# Designing a minibinder against a Ruegeria CENP-V/GFA protein

The target is a CENP-V/GFA domain-containing protein from the bacterium Ruegeria, possibly just one domain of it. Its binding site combines loops with short stretches of helix and strand, offering acidic side chains, small polar groups and exposed prolines.

Target sequence: MQGHCLCGTIRYEVDPPVLSCVSCHCDSCRRQCAAPMTTYFGVRDGQWRWTGEPPKTFNSSPGVERSFCPNCGTPISFRSQAMSDVLHLYVATLEDPNQLQPTLHVAHEERLDWLKLDDDLPVCIGPDYTKVQPIS

Starting binder, a helical protein of 87 residues: QNWRLSQRKIDLFIDEVEALVSARLSFDEIVSRLYRLFHENGFKSQQRDTAMYLFSKAGRALGYSPGSSVAEFIRLLRREVRELQSQ

A model of the two together, with the target as the first chain:
């Protein structure tokens, strides 16, 4: 699988399978992406590589590093020290973003009230849980 | 700085960590209960990330040894909080 930023300066390649694909409603993801929610997938180190320029990074909080294209501003990824060997990449940056589908909503307690989704996916408070059963 | 914790939120966090570690809950159960605490007490996303960073850093410093005391873990956690907040 391949992905890139809006301008094409940042490019990456990923070796499947991905570890996870989730839709996140948390405030940090909403602000980084300037969107009401965002969808990301996780990959272990060794499954991914930059094939163009690497993105610029910053710490949004202690222990959380986020990346973006310094030329066009596209949000690319984040990494948390709680999962230090996992990179999370935004699905919207994939060459074909329809290749991956989210399996649950995380940080659902932070969902914007006006955002209505008809996907019937399970929801979690806080981080990704592997449970299959829908809660609401 | 949106990641900074008020003294009230620090006290809630440390008190809950002490209670959960003293109860000898599994790591997964401690994490789950901490996320419930954050939700119930209005922690913002960056404040939750900061709290979990501090918890993980103190846990790594102790190596999570059977010989480690709750008092030692809490002392390390308080130290990490002080060092971070002094920035």
């Amino acid at each position: 699988m391949q992905g890139h930023c809006l301008c094409g300066t940042i490019r990456y390649e990923v070796d499947p399978p991905v570890l996870s694909c989730v839709s996140c409603h948390c405030d940090s993801c909403r602000r980084q992406c300037a969107a009401p929610m965002t969808t990301y997938f996780g990959v272990r180190d060794g499954q991914w590589r930059w094939t163009g320029e690497p993105p610029k990074t910053f710490n949004s909080s202690p222990g959380v590093e986020r990346s973006f294209c310094p030329n066009c501003g596209t949000p690319i990824s984040f990494r948390s020290q709680a999962m230090s060997d996992v990179l999370h990449l935004y699905v919207a940056t994939l060459e074909d973003p329809n290749q991956l589908q989210p399996t649950l909503h995380v940080a659902h307690e932070e969902r914007l009230d006006w955002l209505k989704l008809d996907d019937d996916l399970p929801v979690c408070i806080g981080p990704d849980y592997t449970k299959v059963q829908p809660i609401s | 700085q949106n990641w900074r914790l008020s003294q009230r939120k620090i006290d809630l966090f440390i008190d809950e960590v002490e209670a959960l570690v003293s109860a000898r809950l599994s790591f997964d159960e401690i994490v789950s209960r901490l996320y419930r605490l954050f939700h119930e007490n209005g922690f913002k996303s960056q404040q939750r990330d900061t709290a979990m960073y501090l918890f993980s850093k103190a846990g790594r410093a102790l190596g999570y040894s059977p010989g480690s005391s709750v008092a030692e873990f809490i002392r390390l956690l308080r130290r990490e909080v002080r060092e971070l907040q002094s920035q």

All structures and binding effects described here come from computation, not from experiments. Each round alters the binder and is compared with the best design so far, initially the starting sequence.

## Round 1: W3M and S45N

The binder's Trp3, in a loop, rests on the target's Ser61 and Pro62. Its Ser45, in helix 3, touches target Asp27 and hydrogen-bonds to Ser28. What happens with methionine and asparagine in their places?

Predicted affinity is lower, and the pair is dropped. The binder has no reliable placement, so new contacts cannot be read. Losing the ring against proline or enlarging the serine could each be responsible.

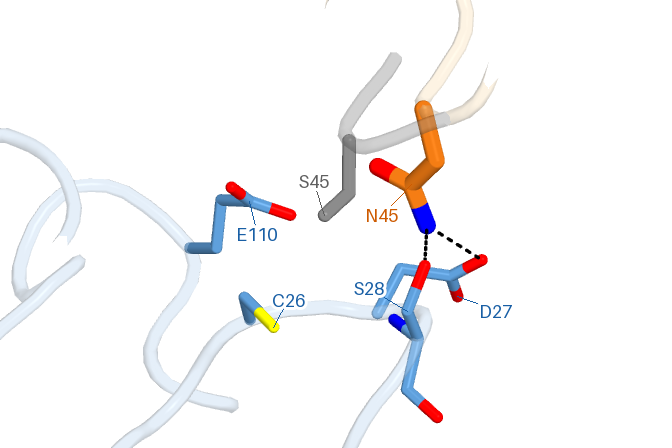
S45N near target Cys26, Asp27, Ser28 and Glu110, with the old side chain gray, the new one orange and the target blue. Here and below, any dashes link polar atoms that lie close in one sampled model; the description keeps to bonds found in a majority of the models.

## Round 2: W3A and Q46H

Binder Trp3, the partner of target Ser61 and Pro62, becomes alanine. Gln46 in helix 3, which only grazes target Ser28, Ser60 and Ser61, becomes histidine. How does this pair fare?

It comes out behind in the prediction and is discarded. The complex is again too uncertain to interpret. Removal of tryptophan is common to both rounds, which casts suspicion on it without isolating it.

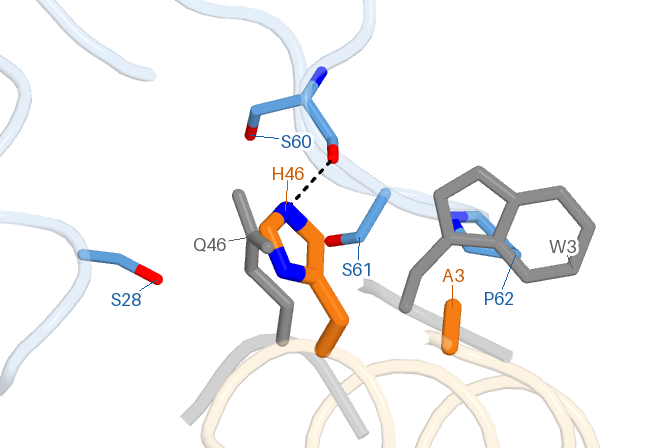
Q46H and W3A with target Ser28, Ser60, Ser61 and Pro62.

## Round 3: H39R and S45H

His39, in the binder's helix 2, lies against target Glu109, while Ser45 meets target Asp27 and Ser28. Do arginine and histidine suit these acidic surroundings?

Computed binding goes down, and neither change is kept. No dependable binding geometry emerges. Arginine could in principle pair with glutamate, but either larger side chain may crowd the site.

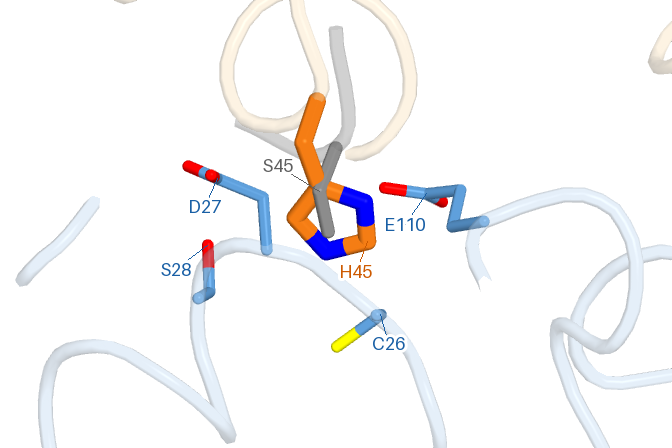
S45H beside target Cys26, Asp27, Ser28 and Glu110.

## Round 4: Y35W

Tyr35, in the binder's helix 2, covers target Gly126 and Pro127. What does a larger aromatic ring do here?

The change is predicted to be tolerated, with no real gain, so tyrosine stays. Tryptophan covers the same residues. The binder shifts, bringing its Gln46 and Asp49 against target Ser61, with a hydrogen bond from Asp49. Either broad ring seems to suit the glycine-proline surface.

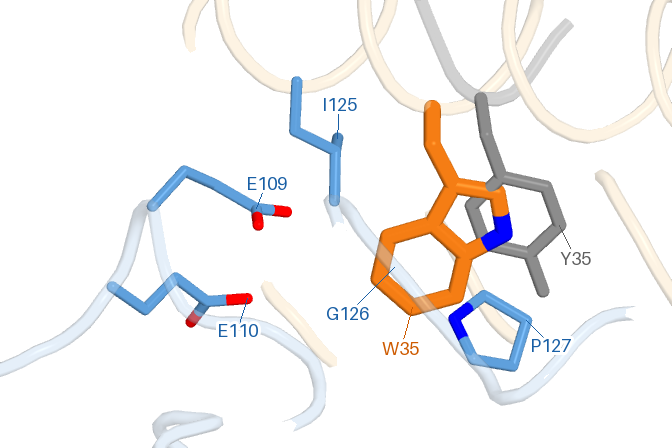
Y35W with target Glu109, Glu110, Ile125, Gly126 and Pro127.

## Round 5: S45A and Y53Q

In the binder's helix 3, Ser45 hydrogen-bonds to target Ser28, and Tyr53 lies over target Pro62 and Gly63. What follows from substituting alanine and glutamine?

The pair is predicted to weaken binding and is set aside. The binder's position is unresolved. A hydroxyl and an aromatic face disappear together, and either loss might matter.

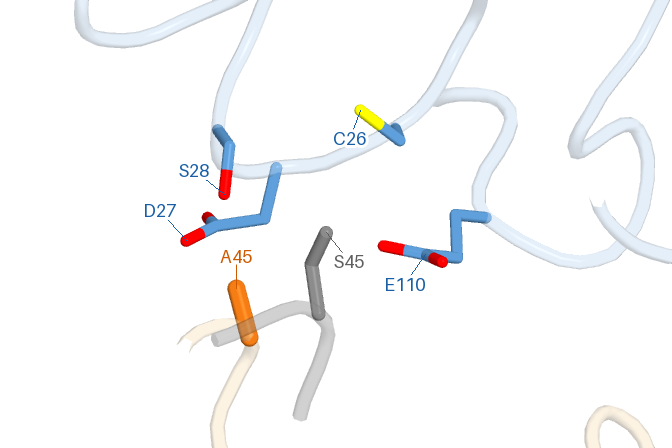
S45A near target Cys26, Asp27, Ser28 and Glu110.

## Round 6: R79E

Arg79, in the binder's helix 4, makes no lasting target contact. Does reversing its charge matter?

Predicted affinity is about the same, and arginine remains. Glutamate also stays clear of the target, which probably explains the indifference.

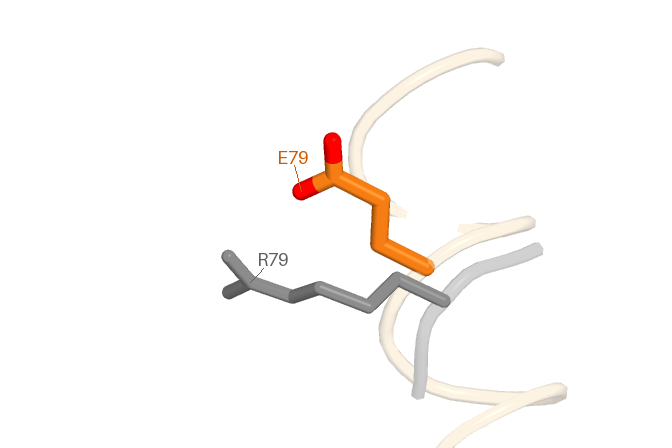
R79E, with no target residue close enough to show.

## Round 7: F13L

Phe13, in the binder's helix 1, also lacks a stable target contact. What is the effect of a smaller hydrophobic residue?

F13L is predicted to be advantageous and enters the best design so far. Leucine has no steady target partner either, but binder Phe27 now meets target Gln133 and Pro134, and binder Ser32 meets Tyr129. Altered packing within the binder may reposition helix 2, although the contacts do not establish this.

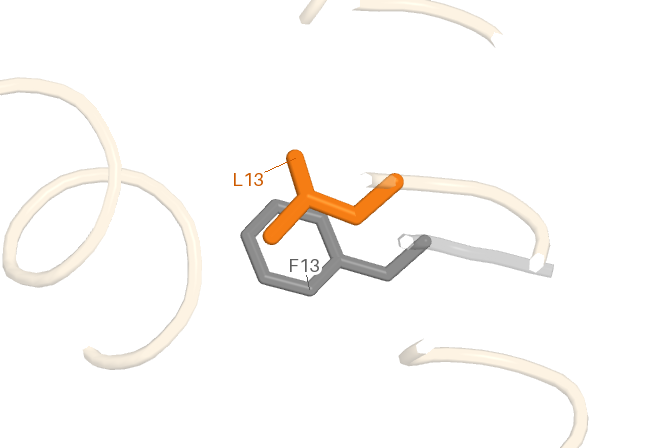
F13L, with no target residue near enough to draw.

## Round 8: Y53M and S56D

Binder Tyr53 now rests on target Pro62, Gly63 and Gln81. One turn along helix 3, Ser56 brushes target Ala82. How do methionine and aspartate compare?

Computed binding goes down sharply, and both are rejected. Met53 scarcely reaches the tyrosine's partners. Asp56 touches Ala82, and binder Arg60 hydrogen-bonds to that residue's backbone, but the contacts gained in round 7 vanish. The missing ring is a plausible cause, though the added charge may contribute.

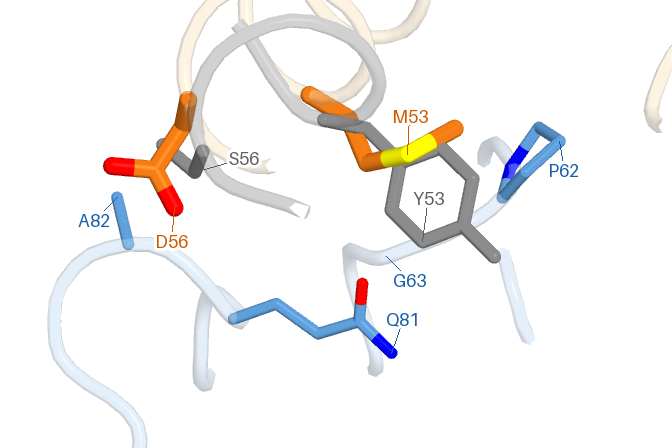
Y53M and S56D with target Pro62, Gly63, Gln81 and Ala82.

## Round 9: L84V

Leu84, in the binder's helix 4, leans on target Pro62. What if it is shortened to valine?

Predicted affinity is lower, so leucine stays. Valine still reaches Pro62, but binder Ser32 loses target Tyr129, Gln46 loses Ser61, and Asp49 loses its hydrogen bond to Ser61. The shorter side chain may seat the binder differently.

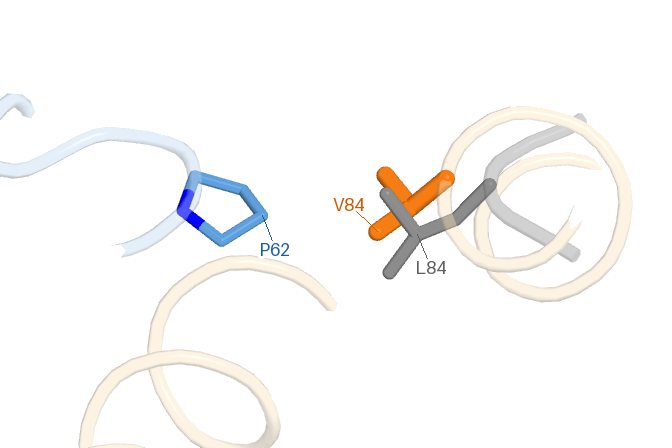
L84V next to target Pro62.

## Round 10: Y53L

Binder Tyr53 spans target Pro62, Gly63 and Gln81. How does leucine perform in its place?

It comes out behind in the prediction and is not adopted. Leucine touches the same residues, while binder Phe27 loses target Gln133. This single change implicates position 53 itself: a flat ring probably fits the proline and glycine better than a branched chain does.

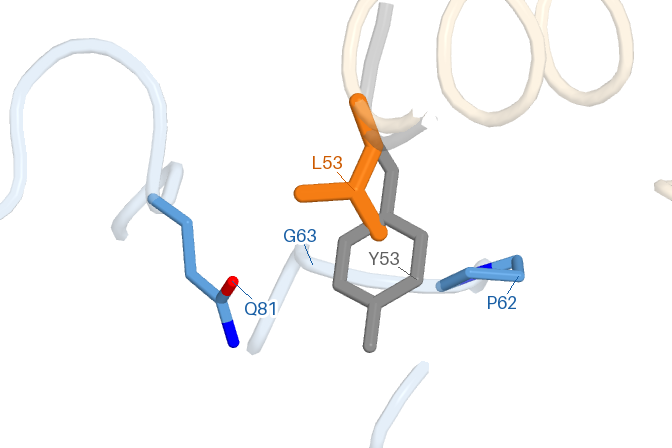
Y53L against target Pro62, Gly63 and Gln81.

## Round 11: H39F and Y53A

Binder His39 now touches target Glu109 and Ile125, and Tyr53 covers Pro62, Gly63 and Gln81. What do phenylalanine and alanine bring?

The combination is predicted to be severely damaging and is dropped. Phe39 keeps both partners, whereas Ala53 retains only Pro62. Binder Phe27 and Arg36 also lose contacts. Stripping away the tyrosine ring is the likelier cause, given round 10, but H39F is never tested alone.

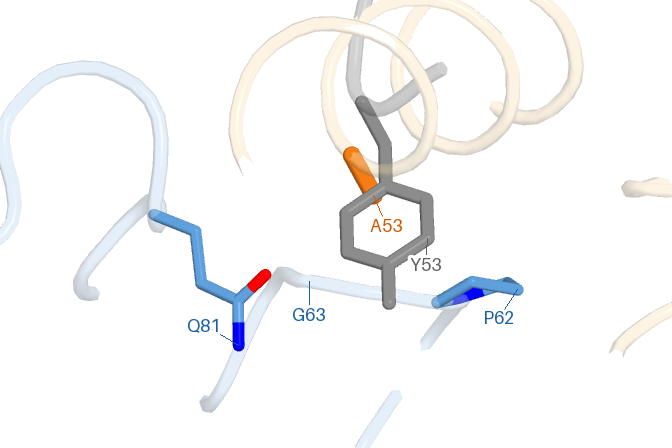
Y53A with target Pro62, Gly63 and Gln81.

## Round 12: F27M

Phe27, in the binder's helix 2, sits against target Gln133 and Pro134. What does a flexible methionine do there?

Computed binding is essentially unchanged, and phenylalanine is retained. Methionine holds no steady target contact, and binder Ser32 loses target Tyr129. These contacts therefore seem dispensable and may not explain the gain in round 7.

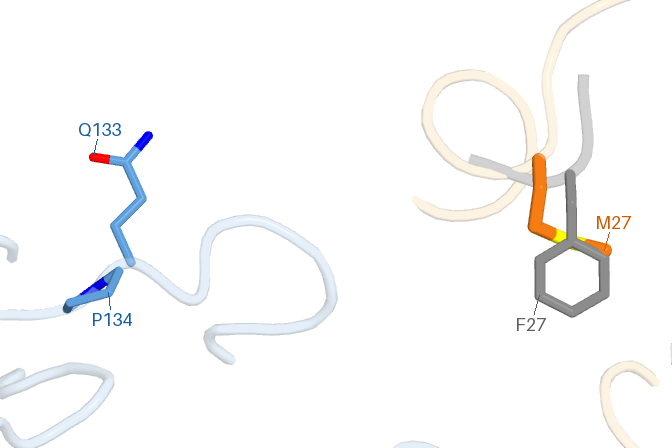
F27M near target Gln133 and Pro134.

## Round 13: D28E

Asp28, in the binder's helix 2, just skims target Tyr129. Does lengthening it by one carbon make a difference?

The prediction comes out about level, so aspartate stays. Glutamate settles against Tyr129, while binder Arg36 loses target Ile125. One small contact may simply offset the other.

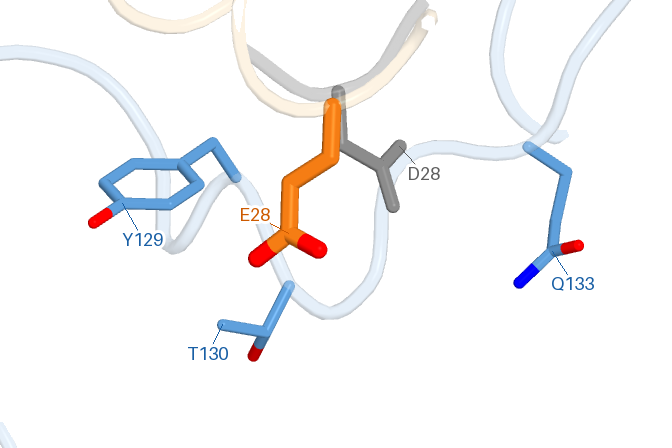
D28E with target Tyr129, Thr130 and Gln133.

## Round 14: R48Y and S56M

In the binder's helix 3, Arg48 forms a salt bridge with target Glu110, and Ser56 lightly touches target Ala82. How do tyrosine and methionine fare?

Together they are predicted to strengthen binding, and both join the best design so far. Tyr48 lies against Glu110 and hydrogen-bonds to it. Met56 reaches target Val132 and Ile135, and binder Tyr64 also meets Ile135. Burying more nonpolar surface while keeping a polar link to the glutamate could explain the gain, but neither change can be credited separately.

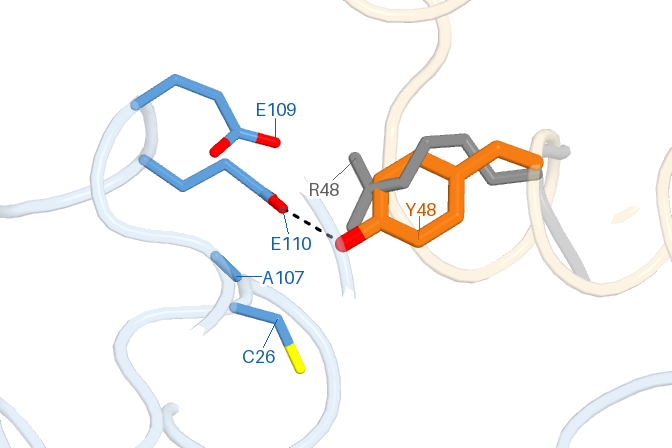
R48Y with target Cys26, Ala107, Glu109 and Glu110.

## Round 15: Y35H

Binder Tyr35 still covers target Gly126 and Pro127. What happens with histidine's smaller, more polar ring?

Predicted affinity is lower, and tyrosine stays. Histidine keeps both partners, adds target Ile125 and Tyr129, and hydrogen-bonds to the Ile125 backbone. However, binder Phe27 and Phe55 lose target Ile135, and Ser32 loses Tyr129. Extra local contacts apparently do not replace a broad hydrophobic face, which tryptophan does preserve.

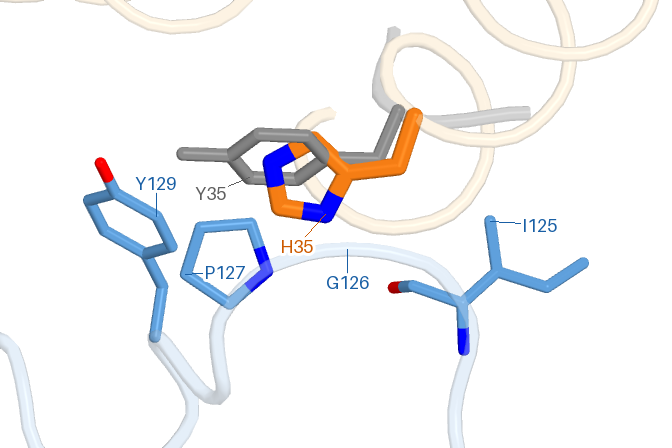
Y35H among target Ile125, Gly126, Pro127 and Tyr129.

## Round 16: Y35N and R36V

Binder Tyr35 lies on target Gly126 and Pro127, and its neighbor Arg36 grazes target Ile125. What results from asparagine and valine here?

Computed binding goes down, and the pair is discarded. Asn35 only brushes target Asp128, and Val36 has no lasting partner. The binder shifts, and its Phe27 leaves target Val132, Pro134 and Ile135. This fits a preference for a large ring at position 35, though R36V may share the responsibility.

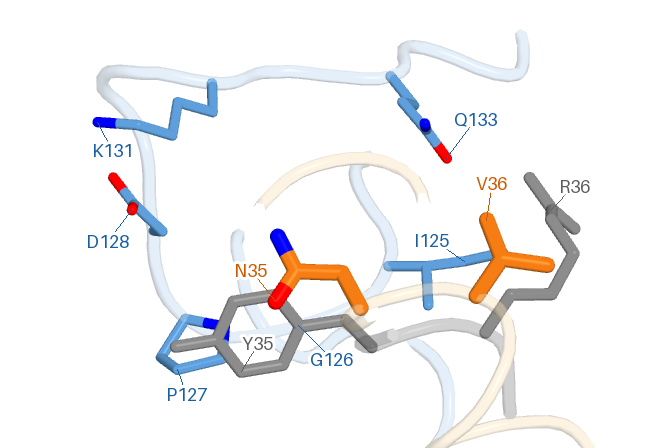
Y35N and R36V with target Ile125, Gly126, Pro127, Asp128, Lys131 and Gln133.

## Round 17: L37F

Leu37, in the binder's helix 2, has no persistent target contact. What does a bulkier phenylalanine do?

L37F comes out ahead in the prediction and is kept. Phe37 has no steady target contact itself, but binder Tyr35 gains target Ile125 and Asp128, and Tyr48 gains Pro127. Binder Phe27 loses Val132, Pro134 and Ile135. Internal repacking may settle both tyrosines more snugly around the loop containing Pro127.

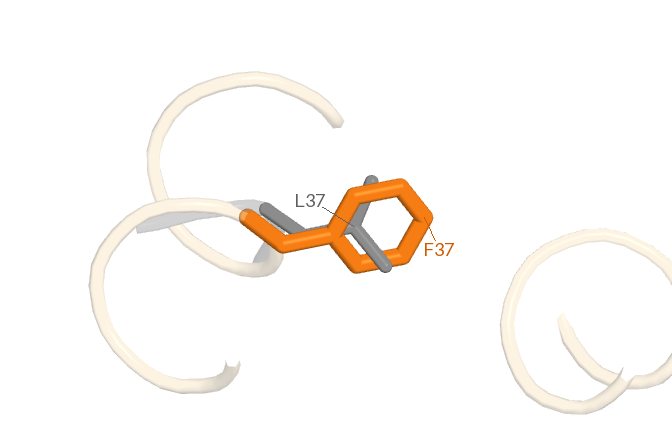
L37F, with no target residue close enough to appear.

## The best design overall

The best design carries F13L, L37F, R48Y and S56M. Its predicted binding is far stronger than the starting design's, and its interface is modelled with confidence.

Final sequence: QNWRLSQRKIDLLIDEVEALVSARLSFDEIVSRLYRFFHENGFKSQQYDTAMYLFMKAGRALGYSPGSSVAEFIRLLRREVRELQSQ

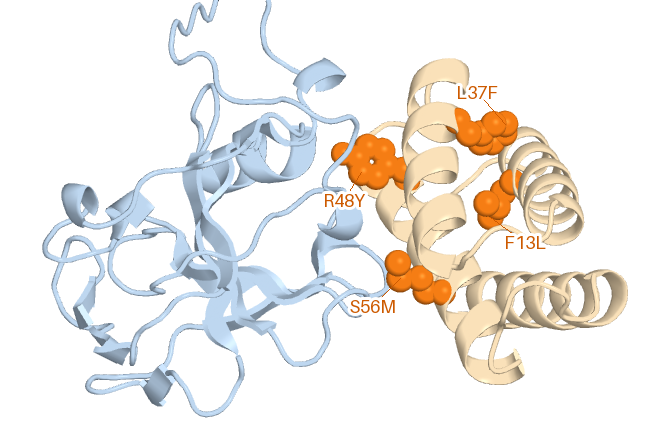
The final complex, with the target pale blue, the binder pale orange and side chains that differ from the start as orange spheres.

## What this target wants from a binder

The predictions favor broad aromatic rings over the target's two glycine-proline patches. Binder Tyr53 covers Pro62, Gly63 and Gln81, with Trp3 and Leu84 also meeting Pro62. Binder Tyr35 covers Ile125 through Asp128, and tryptophan is tolerated in its place.

As a pair, the predictions favor binder Tyr48, which hydrogen-bonds to target Glu110 and touches Pro127, and Met56, which ends up against target Ala82 and Tyr129. Behind the interface, they favor hydrophobic Leu13 and Phe37, probably for how these position the helices.

Polar binder residues complete the modelled interface. Ser32 hydrogen-bonds to target Asp128 and Thr130, Ser45 to Ser28, and Asp49 to Ser61, while Gln46 and Arg60 bond to the target's backbone and His39 rests on Glu109. Binder positions 27, 28 and 79 tolerate the substitutions tried.

The predictions argue against a nonaromatic residue at binder position 53, a small polar one at 35, and shortening Leu84. Trp3 and Ser45 are also best left alone, though that evidence comes only from paired changes.